User: The target is an Fe2OG dioxygenase domain-containing protein from Kyanoviridae.

Target sequence: MIHDPEFSELIAKMQEKVGAKECYRARCDMTLYNPKGYRHDFHTDAKQPHRVCIYYVNDSDGDTIIMGEDNSIHRVTPKANKMITFNGKHLHTGHSPQLHKCRILINANYSLN

Starting nanobody, numbered sequentially along the chain: QVQLQESGGGLVQAGGSLRLSCATSTHLKSTDTMAWFRQAPGKEREFVAVLDFSQGSTDYANSVKNRFTISRDNAKNTVYLQMNSLKPEDTAVYYCAAIRAPIITDDSDDYNNWGQGTQVTVSS

Predicted structure:
Amino acid sequence: MIHDPEFSELIAKMQEKVGAKECYRARCDMTLYNPKGYRHDFHTDAKQPHRVCIYYVNDSDGDTIIMGEDNSIHRVTPKANKMITFNGKHLHTGHSPQLHKCRILINANYSLN
Amino acid sequence: QVQLQESGGGLVQAGGSLRLSCATSTHLKSTDTMAWFRQAPGKEREFVAVLDFSQGSTDYANSVKNRFTISRDNAKNTVYLQMNSLKPEDTAVYYCAAIRAPIITDDSDDYNNWGQGTQVTVSS
Repeated sequence: MIHDPEFSELIAKMQEKVGAKECYRARCDMTLYNPKGYRHDFHTDAKQPHRVCIYYVNDSDGDTIIMGEDNSIHRVTPKANKMITFNGKHLHTGHSPQLHKCRILINANYSLN
Repeated sequence: QVQLQESGGGLVQAGGSLRLSCATSTHLKSTDTMAWFRQAPGKEREFVAVLDFSQGSTDYANSVKNRFTISRDNAKNTVYLQMNSLKPEDTAVYYCAAIRAPIITDDSDDYNNWGQGTQVTVSS
């Protein structure tokens, strides 16, 4: 009852993807369907050097949008159990789903070193 | 925009080693990510390994962990896949892939630059 093997496995896989870095922040985000579309402003999660790990709970069309160098845009489409990591210095945001009811993810931040 | 060319494939006996190379047409930036995927006949393309250039982070498919190593040579704009302890089930066409963002991902749909592929055949 106290332990959920699937939850423990998720935590271990998120930590494995970022290595031996320390997690200092984690949150679960839910973005609801919007037929007109809505995109939040581009941001970083913190000013200090960090790494982001995002785990997608469900399939959605609410893309994560990451800005690279030279203002290039990379879109990541949510798929259930998909996990990505990236350098937290890059601006990023999310788009509301226009074909799915919601977009649920876990966003965790890790210190570098 | 980025052209990728794989080399180093061939026929090898089980237990042997190969090193694949992926040469790029342009200088790789610190914000780039490169990965190896493979596809065996009749199967879907599967993730093998990924390297994020900004922090040197890597990830590997469980089936190749501790046997394969992804690395780069910054001076030569080249990424390598060192494959050790090869098994017949490693037989596939191996593809190099890239994205111009520092994202570790095992989803082939996230990669927008692909090489032509190189055949690796592991005989028993």

Model: All structures and effects here are computed rather than measured, with each effect drawn from comparing predicted interfaces.

User: The first design combines S30K in CDR1, S54G in CDR2 and P102N in CDR3. The serines only graze target E69 and N87, respectively, while P102 rests on target H90. What happens?

Model: This design is predicted to bind better and becomes the running best. K30 and G54 make no steady contact, but N102 hydrogen-bonds to target H90 and pairs backbone to backbone with target N87. Unlike proline, asparagine has a backbone NH and a polar side chain, which may explain the gain, though the replacements are not tested separately.

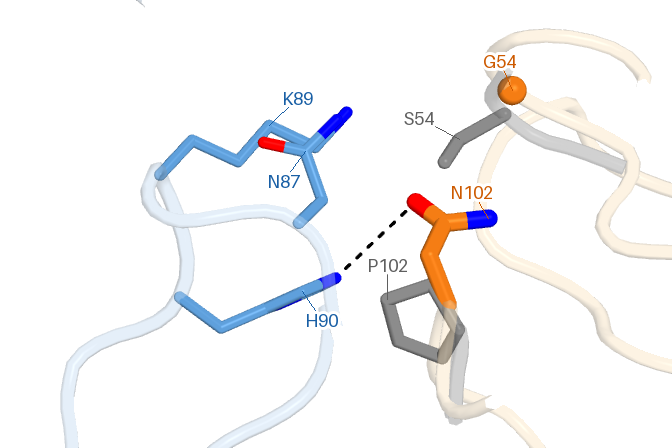
P102N and S54G near target N87, K89 and H90, with old side chains in gray, new ones in orange and target residues in blue. Dashes in these pictures mark polar contacts in a single prediction; the text counts only contacts that most of the models share.

User: T31 in CDR1 lies against target E69. What does T31S do?

Model: Predicted affinity is higher, so S31 is carried forward. It keeps that contact and adds hydrogen bonds to target E69 and K89. Dropping the methyl group probably lets the hydroxyl turn toward these charged partners.

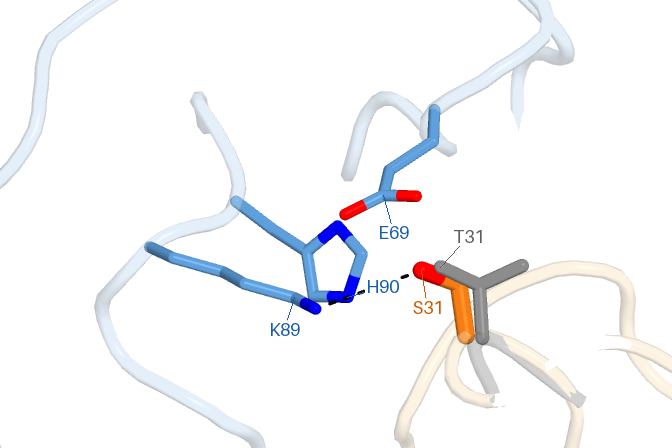
T31S with target E69, K89 and H90.

User: What about R100F, N102T and D109T, all in CDR3? R100 skims the target around D70, S72 and H74, N102 bonds to target N87, K89 and H90, and D109 forms a salt bridge with target K79.

Model: The result is a large predicted loss. F100 makes a backbone hydrogen bond to target H74, and T102 still bonds to N87 and H90 but not K89. T109 holds K79 by only a hydrogen bond, and binder S31 loses its hydrogen bonds. The weakened polar network may be responsible, but no one replacement can be blamed.

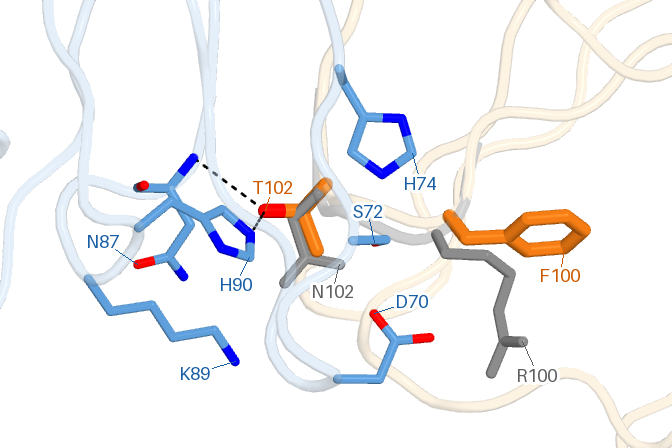
N102T and R100F with target D70, S72, H74, N87, K89 and H90.

User: S57 in CDR2 is just within reach of target K21 and R51, and A101 in CDR3 touches target H90. How do S57P and A101S fare?

Model: The pair is predicted to bind worse. P57 settles against target V18 and R51, while S101 contacts target H74 instead of H90. Binder S31 loses its hold on target E69 and K89, which may outweigh the new packing.

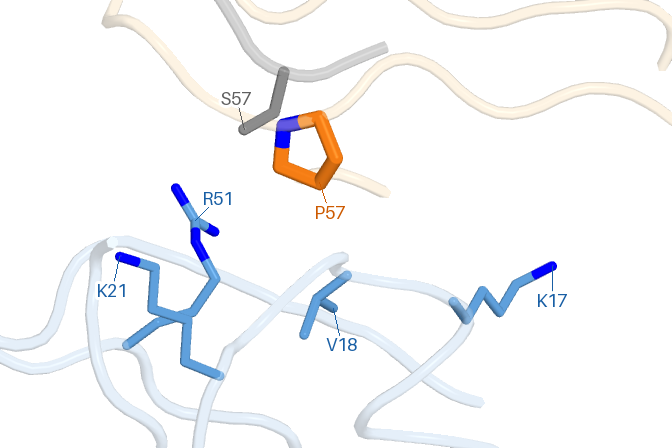
S57P with target K17, V18, K21 and R51.

User: And R100Y with T105I? Both old CDR3 residues make only light contact, R100 around target D70 to H74 and T105 with target K82 and I84.

Model: Predicted affinity is lower. Y100 lies against target H74 and bonds to it through the backbone, and I105 meets target I84. However, binder S31 loses its bond to target K89, and binder N102 its packing on target N87. Added bulk does not seem to repay those losses.

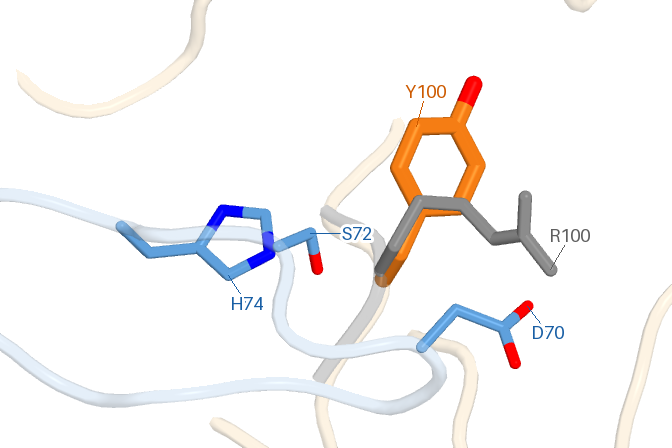
R100Y with target D70, S72 and H74.

User: Suppose the replacements are S57E, I99D and I104S. S57 grazes target K21 and R51. In CDR3, I99 rests on target H74 and I104 pairs its backbone with target T85.

Model: That design is predicted to bind far worse. E57 gains a salt bridge to K21, D99 hydrogen-bonds to H74 and S104 keeps the backbone pairing, but binder N102 loses its backbone bond to target N87. Making both isoleucines polar may unsettle the loop.

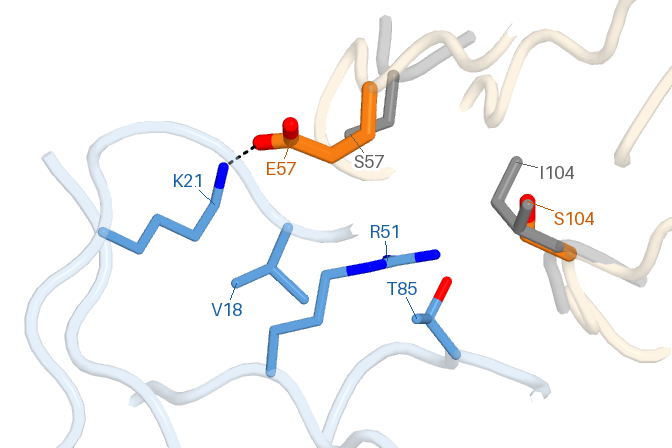
I104S and S57E with target V18, K21, R51 and T85.

User: S108 in CDR3 has no steady contact with the target. Does S108Y matter?

Model: Predicted affinity is essentially unchanged, and the running best keeps serine. Y108 finds no steady partner either, so its ring probably stays outside the interface. Binder Q55 loses a hydrogen bond to target R51 without evident cost.

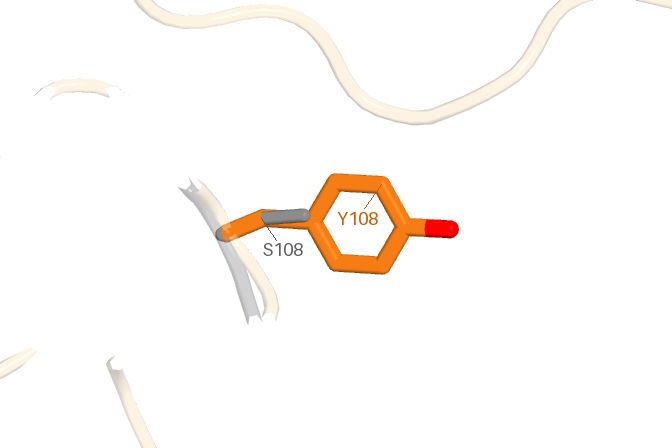
S108Y, with no target residue close enough to be drawn.

User: What follows from D52H, I104T and D107T? D52 in CDR2 forms a salt bridge with target R51, I104 pairs with target T85, and D107 in CDR3 bridges to target K79 and K82.

Model: The predicted loss is large. The binder cannot be placed with confidence, so there are no new contacts to interpret. Removing acids that face basic target residues is a plausible cause, though I104T may contribute.

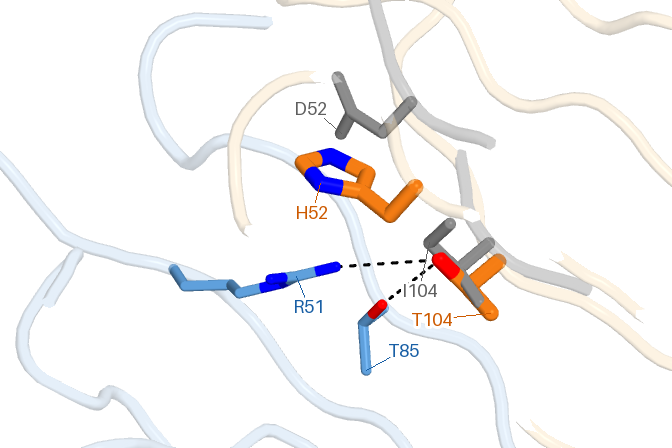
I104T and D52H with target R51 and T85.

User: How about S57F with D109H? S57 sits at the edge of target K21 and R51, and D109 has its salt bridge to target K79.

Model: Together they give a predicted loss. F57 spreads over target V18, G19 and R51, while H109 keeps only a hydrogen bond to K79, and binder D107 stops packing against that lysine. A mostly neutral histidine is probably a poorer partner for lysine than aspartate is.

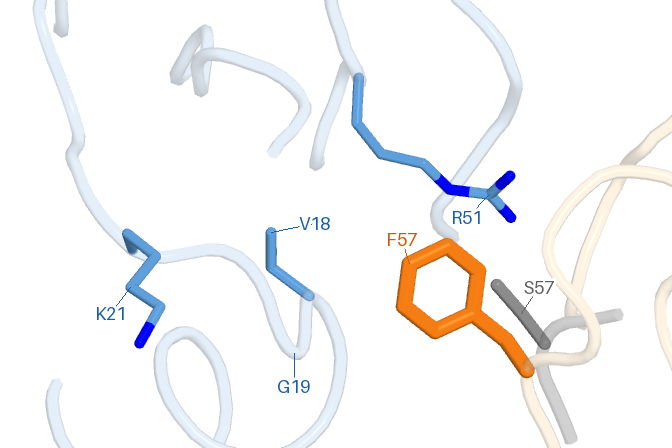
S57F with target V18, G19, K21 and R51.

User: N102 bonds to the backbone of target N87 and to target K89 and H90. What does N102G do alone?

Model: Predicted affinity falls sharply. G102 merely brushes the target, and binder S31 also loses its hydrogen bonds to target E69 and K89. Even the backbone bond to N87 goes, suggesting that the asparagine both makes contacts and holds the loop in a shape that flexible glycine cannot maintain.

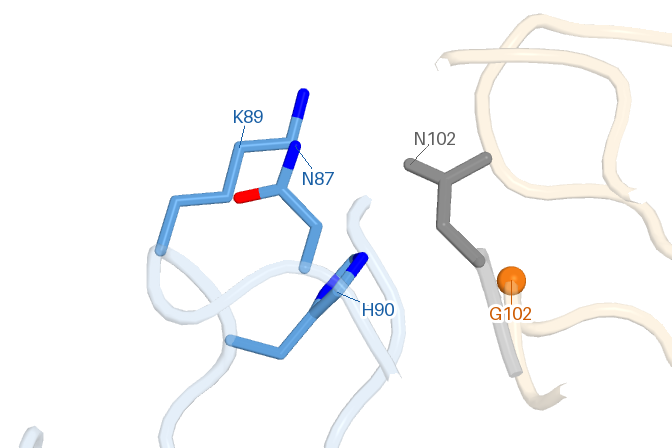
N102G with target N87, K89 and H90.

User: And I99G, where the isoleucine leans on target H74?

Model: It is predicted to bind worse. G99 has no steady contact, and although binder A101 now meets H74, binder N102 loses its backbone pairing with target N87 and binder S31 loses its hydrogen bonds. A side chain at 99 probably helps support the neighboring loop.

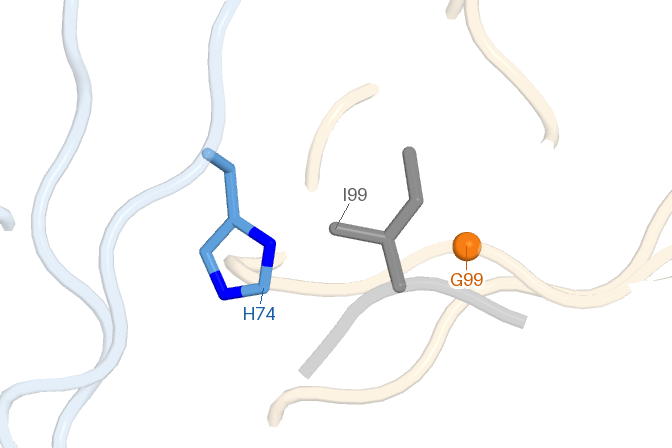
I99G with target H74.

User: Take I99N with D107M. I99 contacts target H74, and D107 forms salt bridges with target K79 and K82.

Model: Here the predicted loss is large. N99 hardly reaches H74, and M107 lies against both lysines but cannot pair with their charges. Binder N102 again loses its backbone pairing with target N87. Both the missing charge and the polar residue at 99 could contribute.

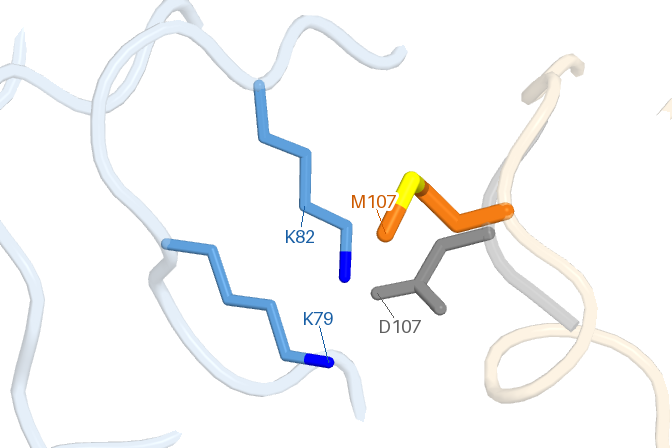
D107M with target K79 and K82.

User: I104 bonds to target T85 through its backbone. What is the effect of I104L?

Model: Predicted affinity is lower. L104 keeps the same bond and nothing else visibly changes, so the contacts do not explain the loss. Isoleucine's branching next to the backbone may better suit the extended shape needed to pair with a target strand.

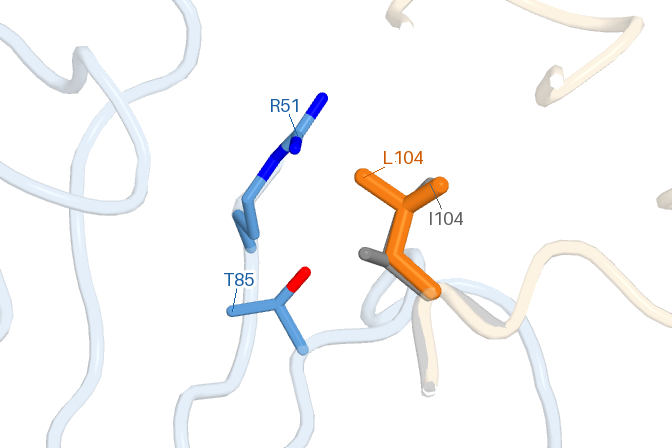
I104L with target R51 and T85.

User: What about D59Q, I103V and D107Q? D59 in CDR2 forms a salt bridge with target K17, I103 in CDR3 sits on target I66 and F86, and D107 bridges to target K79 and K82.

Model: This combination is predicted to bind much worse. V103 keeps its hydrophobic partners and adds target H74. Q59 still touches K17 and bonds to its backbone, and Q107 touches K82, but neither can form a salt bridge. Lost charge pairing seems the likeliest cause, even though binder D106 picks up a bridge to K17.

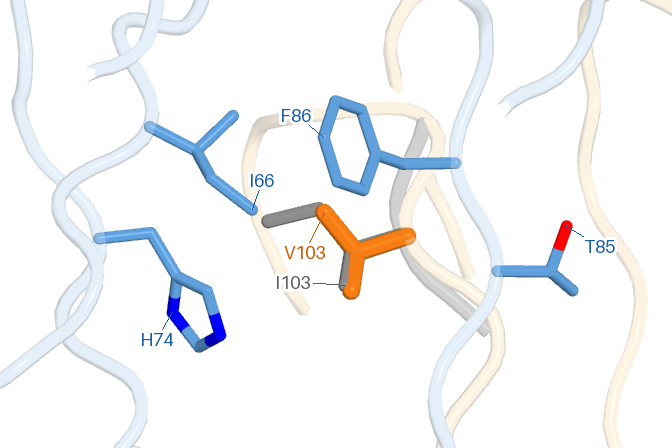
I103V with target I66, H74, T85 and F86.

User: Q55 in CDR2 hydrogen-bonds to target R51 and touches target L112, while I99 rests on target H74. How do Q55D and I99V turn out?

Model: They bring a predicted gain, and both join the running best. D55 forms a salt bridge with R51, which binder D52 gives up, and a hydrogen bond to target N87. Binder S57 now bonds to R51 too. V99 only grazes H74, binder A101 packs there, and binder S31 loses its hydrogen bonds. An acid well placed beside the arginine may drive the gain, but valine's share is not isolated.

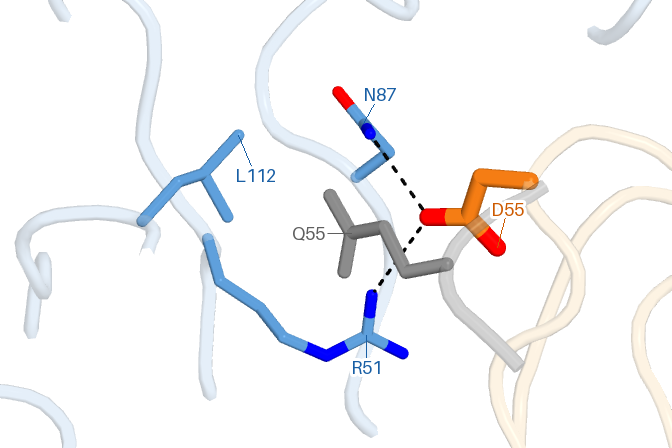
Q55D with target R51, N87 and L112.

User: In CDR3, D109 and D110 form salt bridges with target K79 and K82, respectively. What happens with D109T and D110G?

Model: Predicted affinity is far lower, and the binder shifts on the target. T109 just brushes target R75, and G110 makes a backbone hydrogen bond to target H74. Both salt bridges are gone, which suggests that these acids help fix the binder's position.

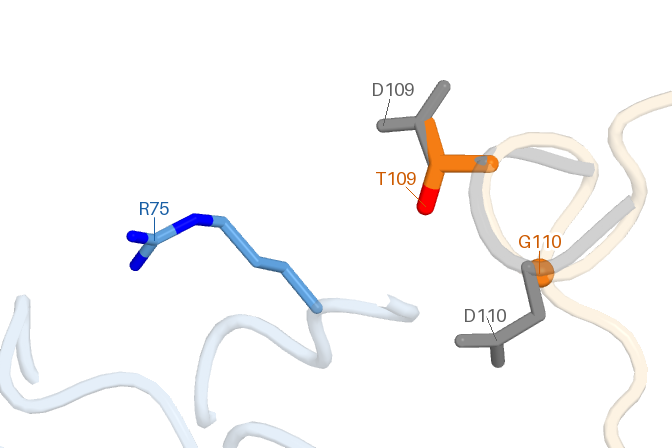
D110G and D109T with target R75, the old binder laid onto the new pose.

User: T105 makes glancing contact with target K82 and I84. What does T105V do?

Model: There is no clear change in predicted affinity, so threonine stays. V105 packs against I84, but binder I103 leaves target H74 and binder D107 loses its bridge to K82. These changes may cancel out.

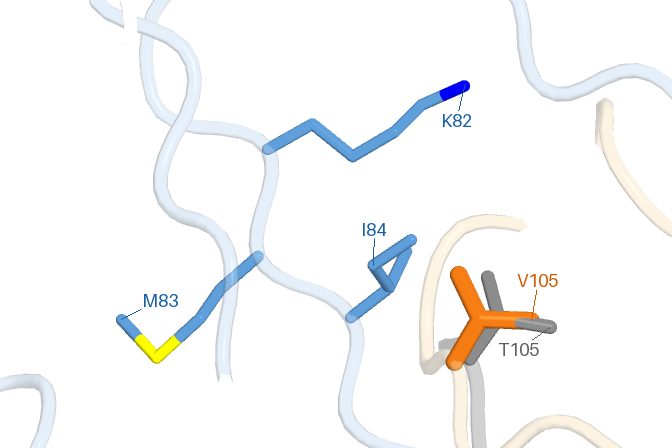
T105V with target K82, M83 and I84.

User: And I104V, at the residue whose backbone pairs with target T85?

Model: That design is predicted to bind worse. V104 keeps the backbone bond, but binder D55 loses its bond to target N87 and binder S57 its bond to target R51. Valine branches like isoleucine and leucine matches its size, yet both fall short, so the position probably needs shape and size together.

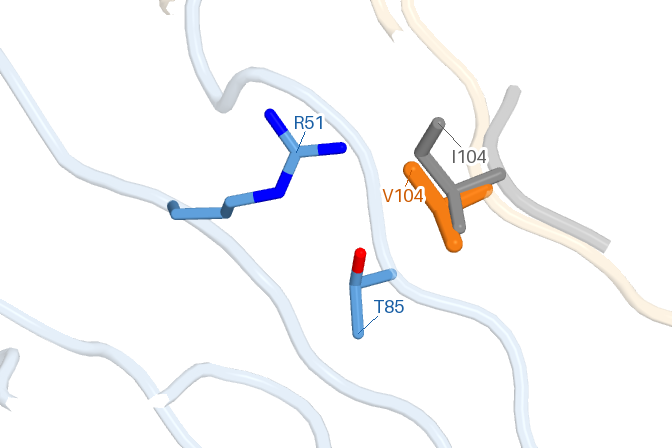
I104V with target R51 and T85.

User: Which design is best overall, and what does this target want from a binder?

Model: The best carries S30K, T31S, S54G, Q55D, I99V and P102N. It is predicted to bind far better than the start, with a confidently modelled interface.

Its sequence: QVQLQESGGGLVQAGGSLRLSCATSTHLKKSDTMAWFRQAPGKEREFVAVLDFGDGSTDYANSVKNRFTISRDNAKNTVYLQMNSLKPEDTAVYYCAAVRANIITDDSDDYNNWGQGTQVTVSS

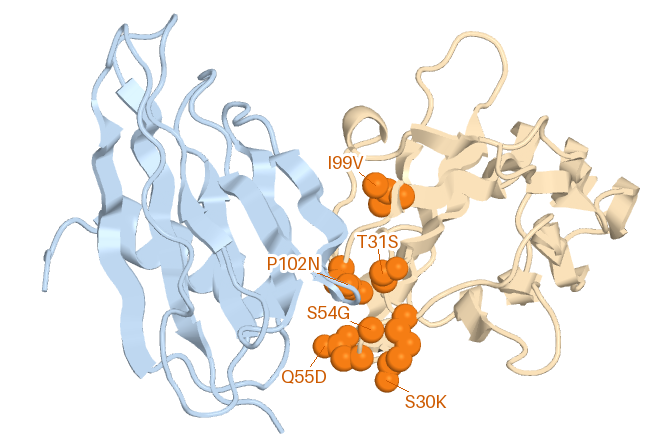
The whole final complex, with the target in pale blue, the binder in pale orange and side chains that differ from the start as orange spheres.

The predictions favor acids facing the target's basic residues: binder D107, D109 and D110 at target K79 and K82, binder D59 and D106 at target K17, and binder D55 at target R51. Every design that removes the acid at 59, 107, 109 or 110 shows a predicted loss, though always with more than one replacement.

In the middle of CDR3, they favor a hydrophobic residue at 103, against target H74 and I84, and isoleucine specifically at 104, whose backbone pairs with target T85. Asparagine suits 102, where it ends up against target G68, E69 and H90, and the small serine suits 31, beside target E69. Valine or isoleucine fits at 99.

They disfavor glycine at 99 or 102 and even conservative replacements at 104. Designs with polar residues at 99, or aromatic rings at 57 or 100, also have lower predicted affinity, although those replacements are never isolated. Valine at 105 and tyrosine at 108 are tolerated but bring no predicted gain.